A protein surface that mixes greasy and charged side chains poses a chemical problem: a binder must cover the nonpolar parts without stranding polar groups away from water. The target here, a cytoplasmic protein from Desulfobacterales, offered such a surface, built from helices, strands and loops. The binder was a nanobody of 113 residues. All structures and changes in binding described here were predicted by computation, and none was measured.

Target sequence: MTANNDQDDIVIIPHNKLKPETLQALIEDFVGREGSDYGKVKFSFEEKMQQVRRKLRSGRAMITFDQKSQTCNIVSENDPRVKAALNPGK

Starting nanobody: QVQLVESGGGLVQPGRSLRLSCAASGYNTLLYRTAWYRQAPGKQRELVASIILSEITEYADSVKGRFTISRDNGKNTVYLQMNSLKPEDTAVYYCNVGKNEYWGQGTQVTVSS

In silico complex, binder last:
């Protein structure tokens, strides 16, 4: 059973459908908002960017469009709304 | 607080071009759906074009192929390039960001010989 996104509150946007420039801008915004450090290791800006890219490629993070707020975000695969969209009960 | 400033309207002859700008503050237009609407005298406001993530676009059938919506990451500004203008494009053009119901004062576009 495939989820029907026509009337859902959230739409998953495949990261590979975005132009590289757009994806880079979105990831830059996300990394810039997260702050500087991951635990004890200081990562460069580029290393943080690559970590987000890997999460997107592996499905551990998703790009979403929220139809109620009309906004986009990068969220974890563990977000309840993302989990519902990916696992619609079938 | 969202502030939206529309600009770029004017009087032009049919077949000419105009470029409208919507400069936004208080919101990041990369993350929010941004749209241009227009309202001609005696008509209801109608969607002209919308953009999400600088590249996911939607257009009214009456403007497809003539109008292009775009976004500039560096300026938090959304543009409407209007080519091959026709008298029926005459209207006040408004921009809208996200689900915010705020409408600026708009910018007049008049296409007349």
């Amino acid at each position: 059973m495939t989820a029907n996104n026509d009337q859902d509150d959230i739409v998953i946007i495949p990261h590979n459908k975005l132009k590289p420039e757009t994806l880079q801008a979105l990831i830059e915004d996300f990394v810039g908002r997260e702050g500087s450090d991951y635990g004890k290791v200081k990562f460069s800006f580029e290393e943080k960017m690559q970590q987000v890219r890997r999460k997107l490629r592996s499905g551990r993070a998703m790009i979403t469009f929220d139809q109620k707020s009309q906004t986009c975000n990068i969220v974890s695969e563990n977000d309840p709304r993302v989990k519902a969209a990916l696992n619609p009960g079938k | 607080q969202v502030q939206l400033v529309e600009s770029g309207g004017g009087l032009v002859q049919p077949g000419r071009s105009l470029r409208l700008s919507c400069a936004a503050s208080g919101y990041n237009t990369l993350l929010y759906r941004t749209a241009w609407y227009r309202q001609a005298p005696g008509k209801q406001r109608e969607l002209v074009a919308s953009i999400i993530l600088s590249e996911i676009t939607e257009y009214a059938d009456s403007v497809k192929g003539r109008f292009t919506i775009s976004r500039d990451n560096g300026k938090n500004t959304v543009y409407l390039q209007m080519n091959s203008l026709k008298p029926e494009d005459t209207a006040v053009y408004y921009c809208n960001v996200g689900k915010n119901e705020y409408w600026g004062q708009g910018t007049q576009v008049t296409v007349s010989s």

Residues are numbered sequentially along each chain, not by an antibody scheme. At the start, the binder's CDR1 lay against the target's helical A25 and D29 and formed backbone hydrogen bonds with its strand residues Q70 and C72. CDR2 covered the region around target I13 and L18, and CDR3 reached target K68, S69 and Q70. Each design was made from the best design so far and compared with it.

## Design 1: E55Y

For the E55Y variant, predicted affinity rose relative to the starting nanobody. In CDR2, the glutamate had rested on target L18, K19 and T22, with hydrogen bonds to T22 and the K19 backbone. Tyrosine gave up those bonds and lay against I13, K17 and L18. Nearby, binder L53 shifted from target L26 to T22, while binder L30 reached L26 and binder L31 settled on C72. A broad ring probably suited this largely nonpolar patch better than a carboxylate did. E55Y was carried forward.

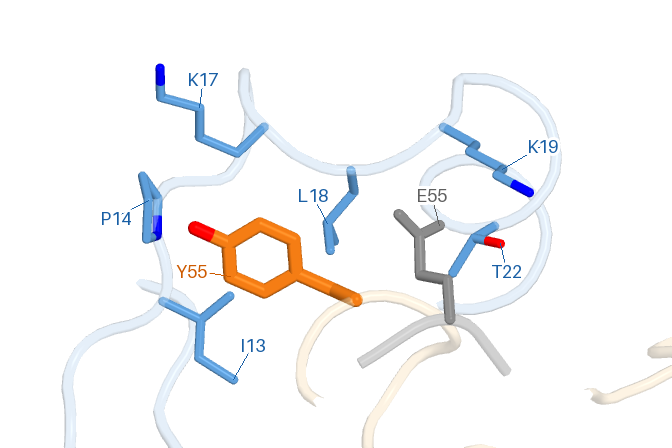
E55Y near target I13, K17, L18 and T22, with the old side chain gray, the new one orange and target residues blue. Throughout, dashed lines are the polar contacts of just the one model drawn; the text counts only contacts that most of the models share.

## Design 2: R33M+Y55G

With R33M+Y55G, the nanobody was predicted to bind far worse. Its CDR1 arginine had lain against target F65 and Q70 and hydrogen-bonded to Q70, while Y55 covered I13, K17 and L18. The variant had no reliable modelled position on the target. Methionine removed a charge and glycine a whole ring, and either could have been responsible.

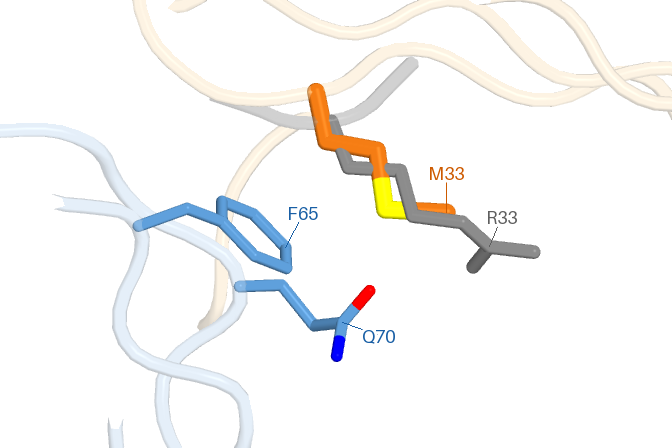
R33M beside target F65 and Q70, with the variant laid onto the earlier pose.

## Design 3: Y55M

The Y55M variant lost predicted affinity. Methionine still touched target K17 and L18 but no longer reached I13. Binder L31 also lost its packing against target C72, and binder L53 its contact with T22. Nonpolar character alone therefore seemed insufficient at position 55, where a slim, flexible chain covered less than the ring had.

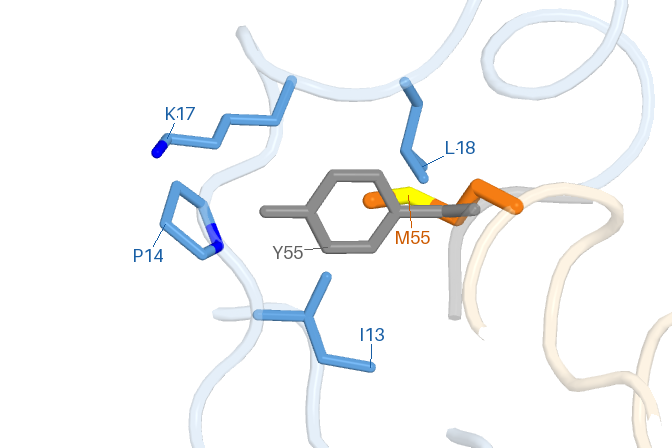
Y55M beside target I13, P14, K17 and L18.

## Design 4: S54R

For S54R, predicted affinity fell steeply. The CDR2 serine had only grazed target T22, yet with arginine the complex could not be modelled with confidence. So slight a contact does not explain the loss. A long, charged side chain may have been hard to fit between binder L53 and Y55.

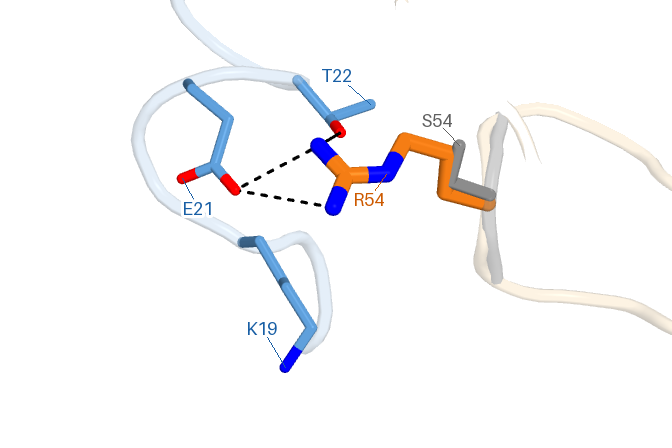
S54R near target K19, E21 and T22.

## Design 5: L53G

L53G came out as a much weaker binder in the prediction. This CDR2 leucine had nestled among target I13, L18, T22 and C72, and no dependable pose emerged without it. Glycine presumably left that nonpolar hollow empty, and may also have loosened the loop.

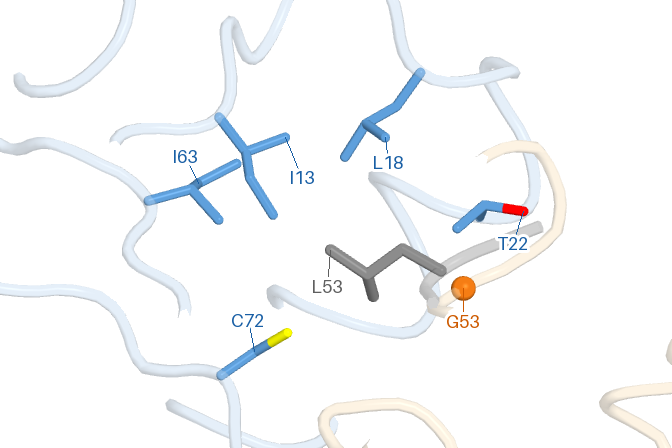
L53G among target I13, L18, T22, I63 and C72, overlaid on the earlier pose.

## Design 6: N28E+Y55K

The N28E+Y55K variant suffered a large loss of predicted affinity. N28, in CDR1, had just brushed target D29, and Y55 had covered I13, K17 and L18. The new contacts could not be established. Each mutation risked bringing like charges together, glutamate near D29 and lysine near K17, but their effects could not be separated.

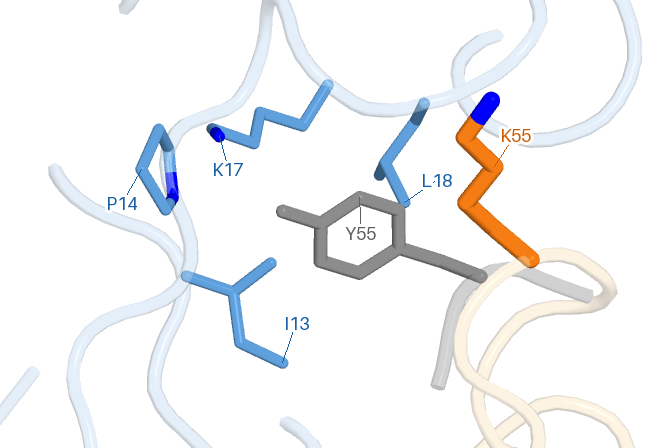
Y55K near target I13, P14, K17 and L18.

## Design 7: L31F

For L31F, computed affinity dropped far below that of the best design so far. The CDR1 leucine had both packed against target C72 and formed a backbone hydrogen bond with it. Phenylalanine kept the bond, but its side chain lay against L26 and D29 instead. A ring with no hydrogen-bonding group may have been a poor neighbor for the aspartate, although the contacts do not fully account for so large a drop.

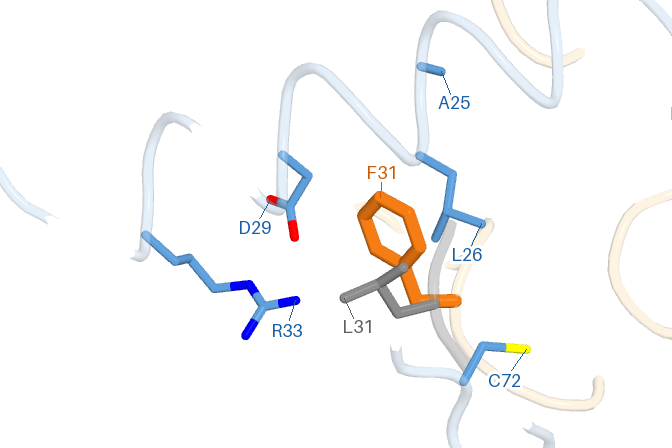
L31F among target A25, L26, D29, R33 and C72.

## Design 8: L53Y+K99N

The prediction for L53Y+K99N was much poorer binding. Binder L53 had occupied the hollow lined by target I13, L18, T22 and C72, and K99 in CDR3 had leaned on Q70. The variant's placement was uncertain. Tyrosine may have been too bulky for the hollow, though the shorter side chain at 99 could also have contributed.

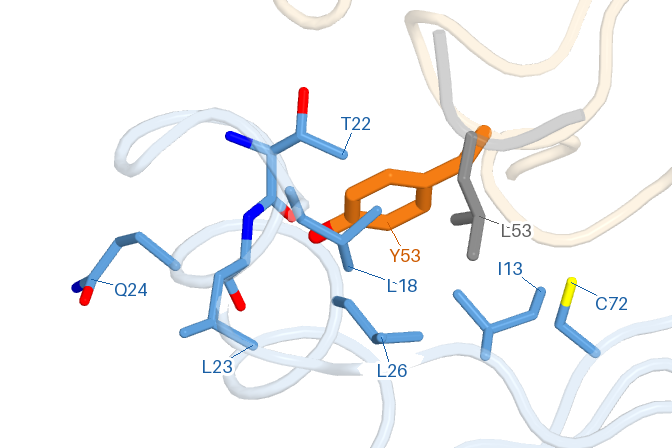
L53Y, superimposed on the earlier pose, near target I13, L18, T22, L26 and C72.

## Design 9: L30K

The L30K variant was expected to lose a great deal of affinity. Leucine had sat on the target helix at A25 and L26, whereas lysine yielded no trustworthy complex. These target side chains offer a charge nothing to pair with, so covering them with lysine was probably costly.

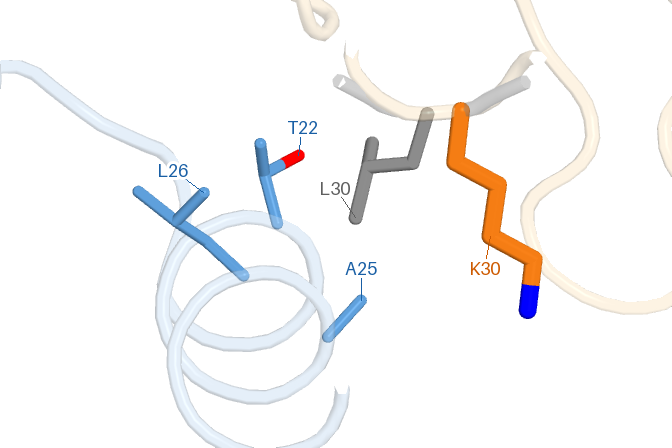
L30K beside target T22, A25 and L26.

## Design 10: L30I+R33K

For L30I+R33K, predicted affinity increased. Isoleucine kept the contacts with target A25 and L26 and added D29. Lysine preserved the packing on F65 and Q70 and the backbone bond to Q70, but lost arginine's additional hydrogen bond to that residue. Elsewhere, binder N28 packed against D29 and gained a backbone hydrogen bond involving the target's R33, and binder L53 regained L26.

Both mutations conserved the side chain's chemistry and may have refined the fit, but neither could be credited alone. Both joined E55Y in the best design so far.

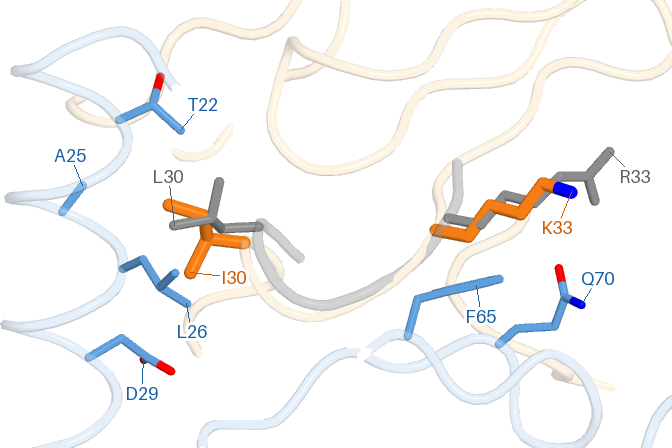
L30I+R33K with target A25, L26, D29, F65 and Q70.

## Design 11: I30G+Y55F

I30G+Y55F was modelled as binding far less well. Binder I30 had covered target A25, L26 and D29, and Y55 by now touched I13, P14, K17 and L18. No convincing pose remained. Losing the entire isoleucine side chain was the more drastic change, but the pairing left open whether the tyrosine hydroxyl mattered.

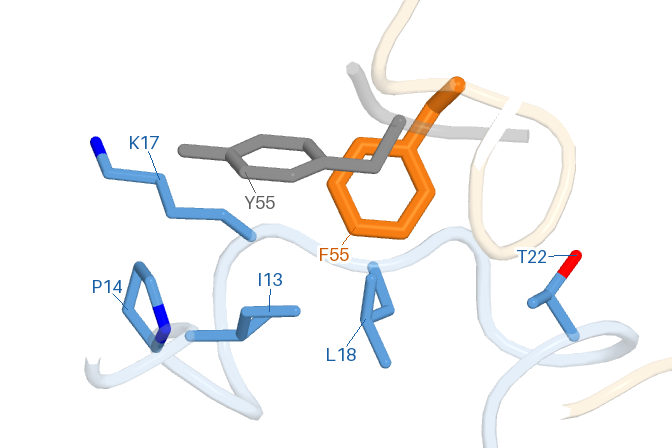
Y55F near target I13, P14, K17 and L18, with the variant placed on the earlier pose.

## Design 12: L31W

The L31W variant gained predicted affinity. Leucine had touched target L26 and C72. Tryptophan kept both, along with the backbone bond to C72, extended to target F30, N73 and I74, and formed a hydrogen bond to D29. Binder I30 lost its contact with D29, and binder N28 its bond to target R33.

Phenylalanine had fared badly here, albeit in an earlier background, so aromaticity alone was an unlikely explanation. Indole can span helix and strand while offering an NH to the aspartate, which a phenyl ring cannot do. L31W was kept.

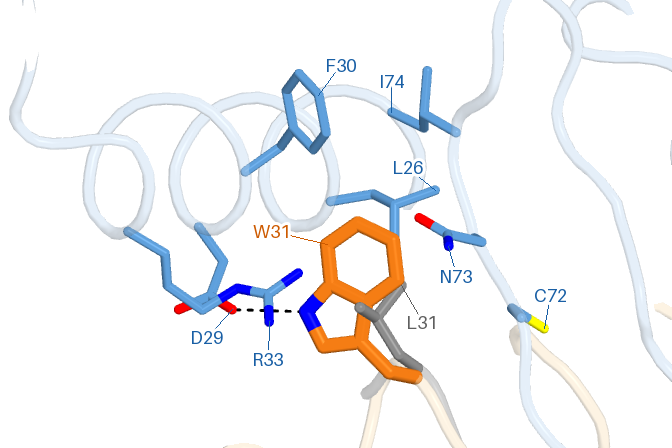
L31W among target L26, D29, F30, C72, N73 and I74.

## Design 13: L53H

For L53H, computed affinity fell sharply. Leucine was now in contact with target I13, L18, T22, L26 and C72, while the histidine variant could not be placed reliably. A flat, polar imidazole was probably a poor match for these mostly nonpolar walls.

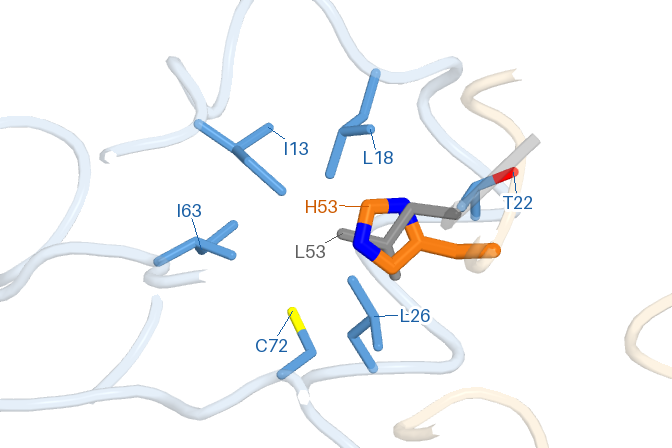
L53H among target I13, L18, T22, L26, I63 and C72.

## Design 14: L53I+G98T

With L53I+G98T, binding was predicted to weaken. Isoleucine retained target I13, L18, L26 and C72 but lost T22. In CDR3, threonine packed against Q70, where glycine had only skimmed S69 and Q70. The decline was milder than with the other replacements of L53, consistent with a preference for aliphatic side chains, but it could have come from either mutation.

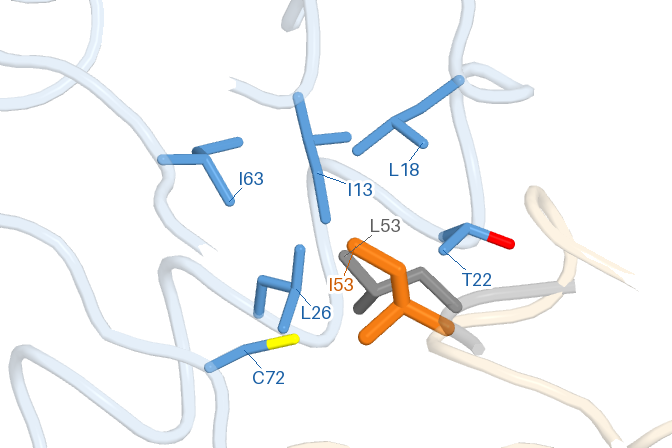
L53I among target I13, L18, T22, L26, I63 and C72.

## Design 15: N28Y+I56V

The N28Y+I56V variant lost much of its predicted affinity. Tyrosine still lay against target D29 but lacked the hydrogen bond that asparagine had made to it. In CDR2, I56 had faintly touched target I13, and valine made no lasting contact. Binder Y55 also slipped off target L18. The missing bond, a disturbed CDR2 or both could have caused the loss.

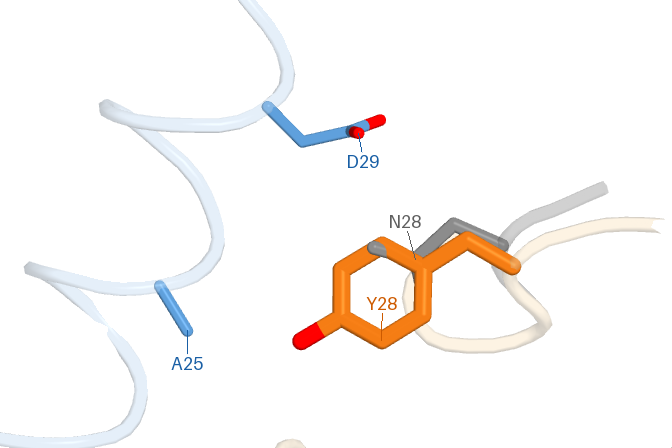
N28Y beside target A25 and D29.

## Design 16: Y32T

For Y32T, predicted affinity stayed about level. The CDR1 tyrosine had rested on target T71, whereas threonine made only glancing contact with Q70 and T71. The ring apparently contributed little. With no gain to show, the mutation was not adopted.

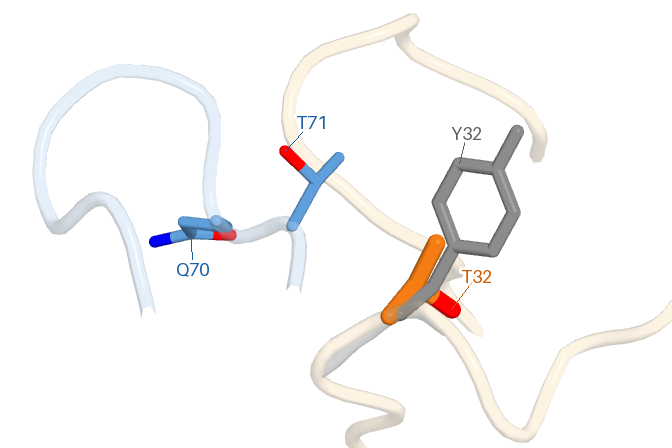
Y32T beside target Q70 and T71.

## What the target asked of a binder

The best design overall was design 12, carrying L30I+L31W+R33K+E55Y, and it was predicted to bind far better than the starting nanobody.

Final nanobody: QVQLVESGGGLVQPGRSLRLSCAASGYNTIWYKTAWYRQAPGKQRELVASIILSYITEYADSVKGRFTISRDNGKNTVYLQMNSLKPEDTAVYYCNVGKNEYWGQGTQVTVSS

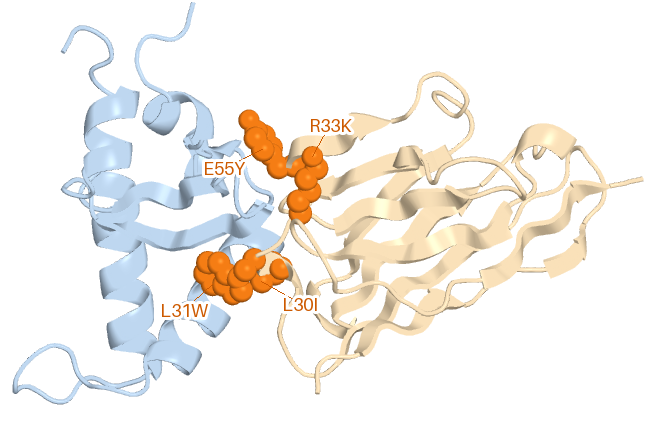
The final complex, with the target pale blue, the binder pale orange and the changed side chains as orange spheres.

The predictions favored an interface carried by binder positions 30, 31, 53 and 55. Position 30 suited an aliphatic side chain over target A25 and L26. Position 31 did best with tryptophan, bridging helix and strand and hydrogen-bonding to D29. Position 53 favored leucine in the hollow between I13, L18, L26 and C72, and position 55 favored tyrosine across I13, P14, K17 and L18.

Around this core, the confidently modelled final complex retained backbone bonds from binder W31 and K33 to target C72 and Q70. Binder N28 hydrogen-bonded to target D29, and the binder's framework N73 to target E21 and T22. Position 32 tolerated a smaller residue.

The predictions argued against lysine at 30, phenylalanine at 31, glycine or histidine at 53, arginine at 54 and methionine at 55. Overall, they favored closely fitted nonpolar side chains, with hydrogen-bonding groups placed where the target offered a partner.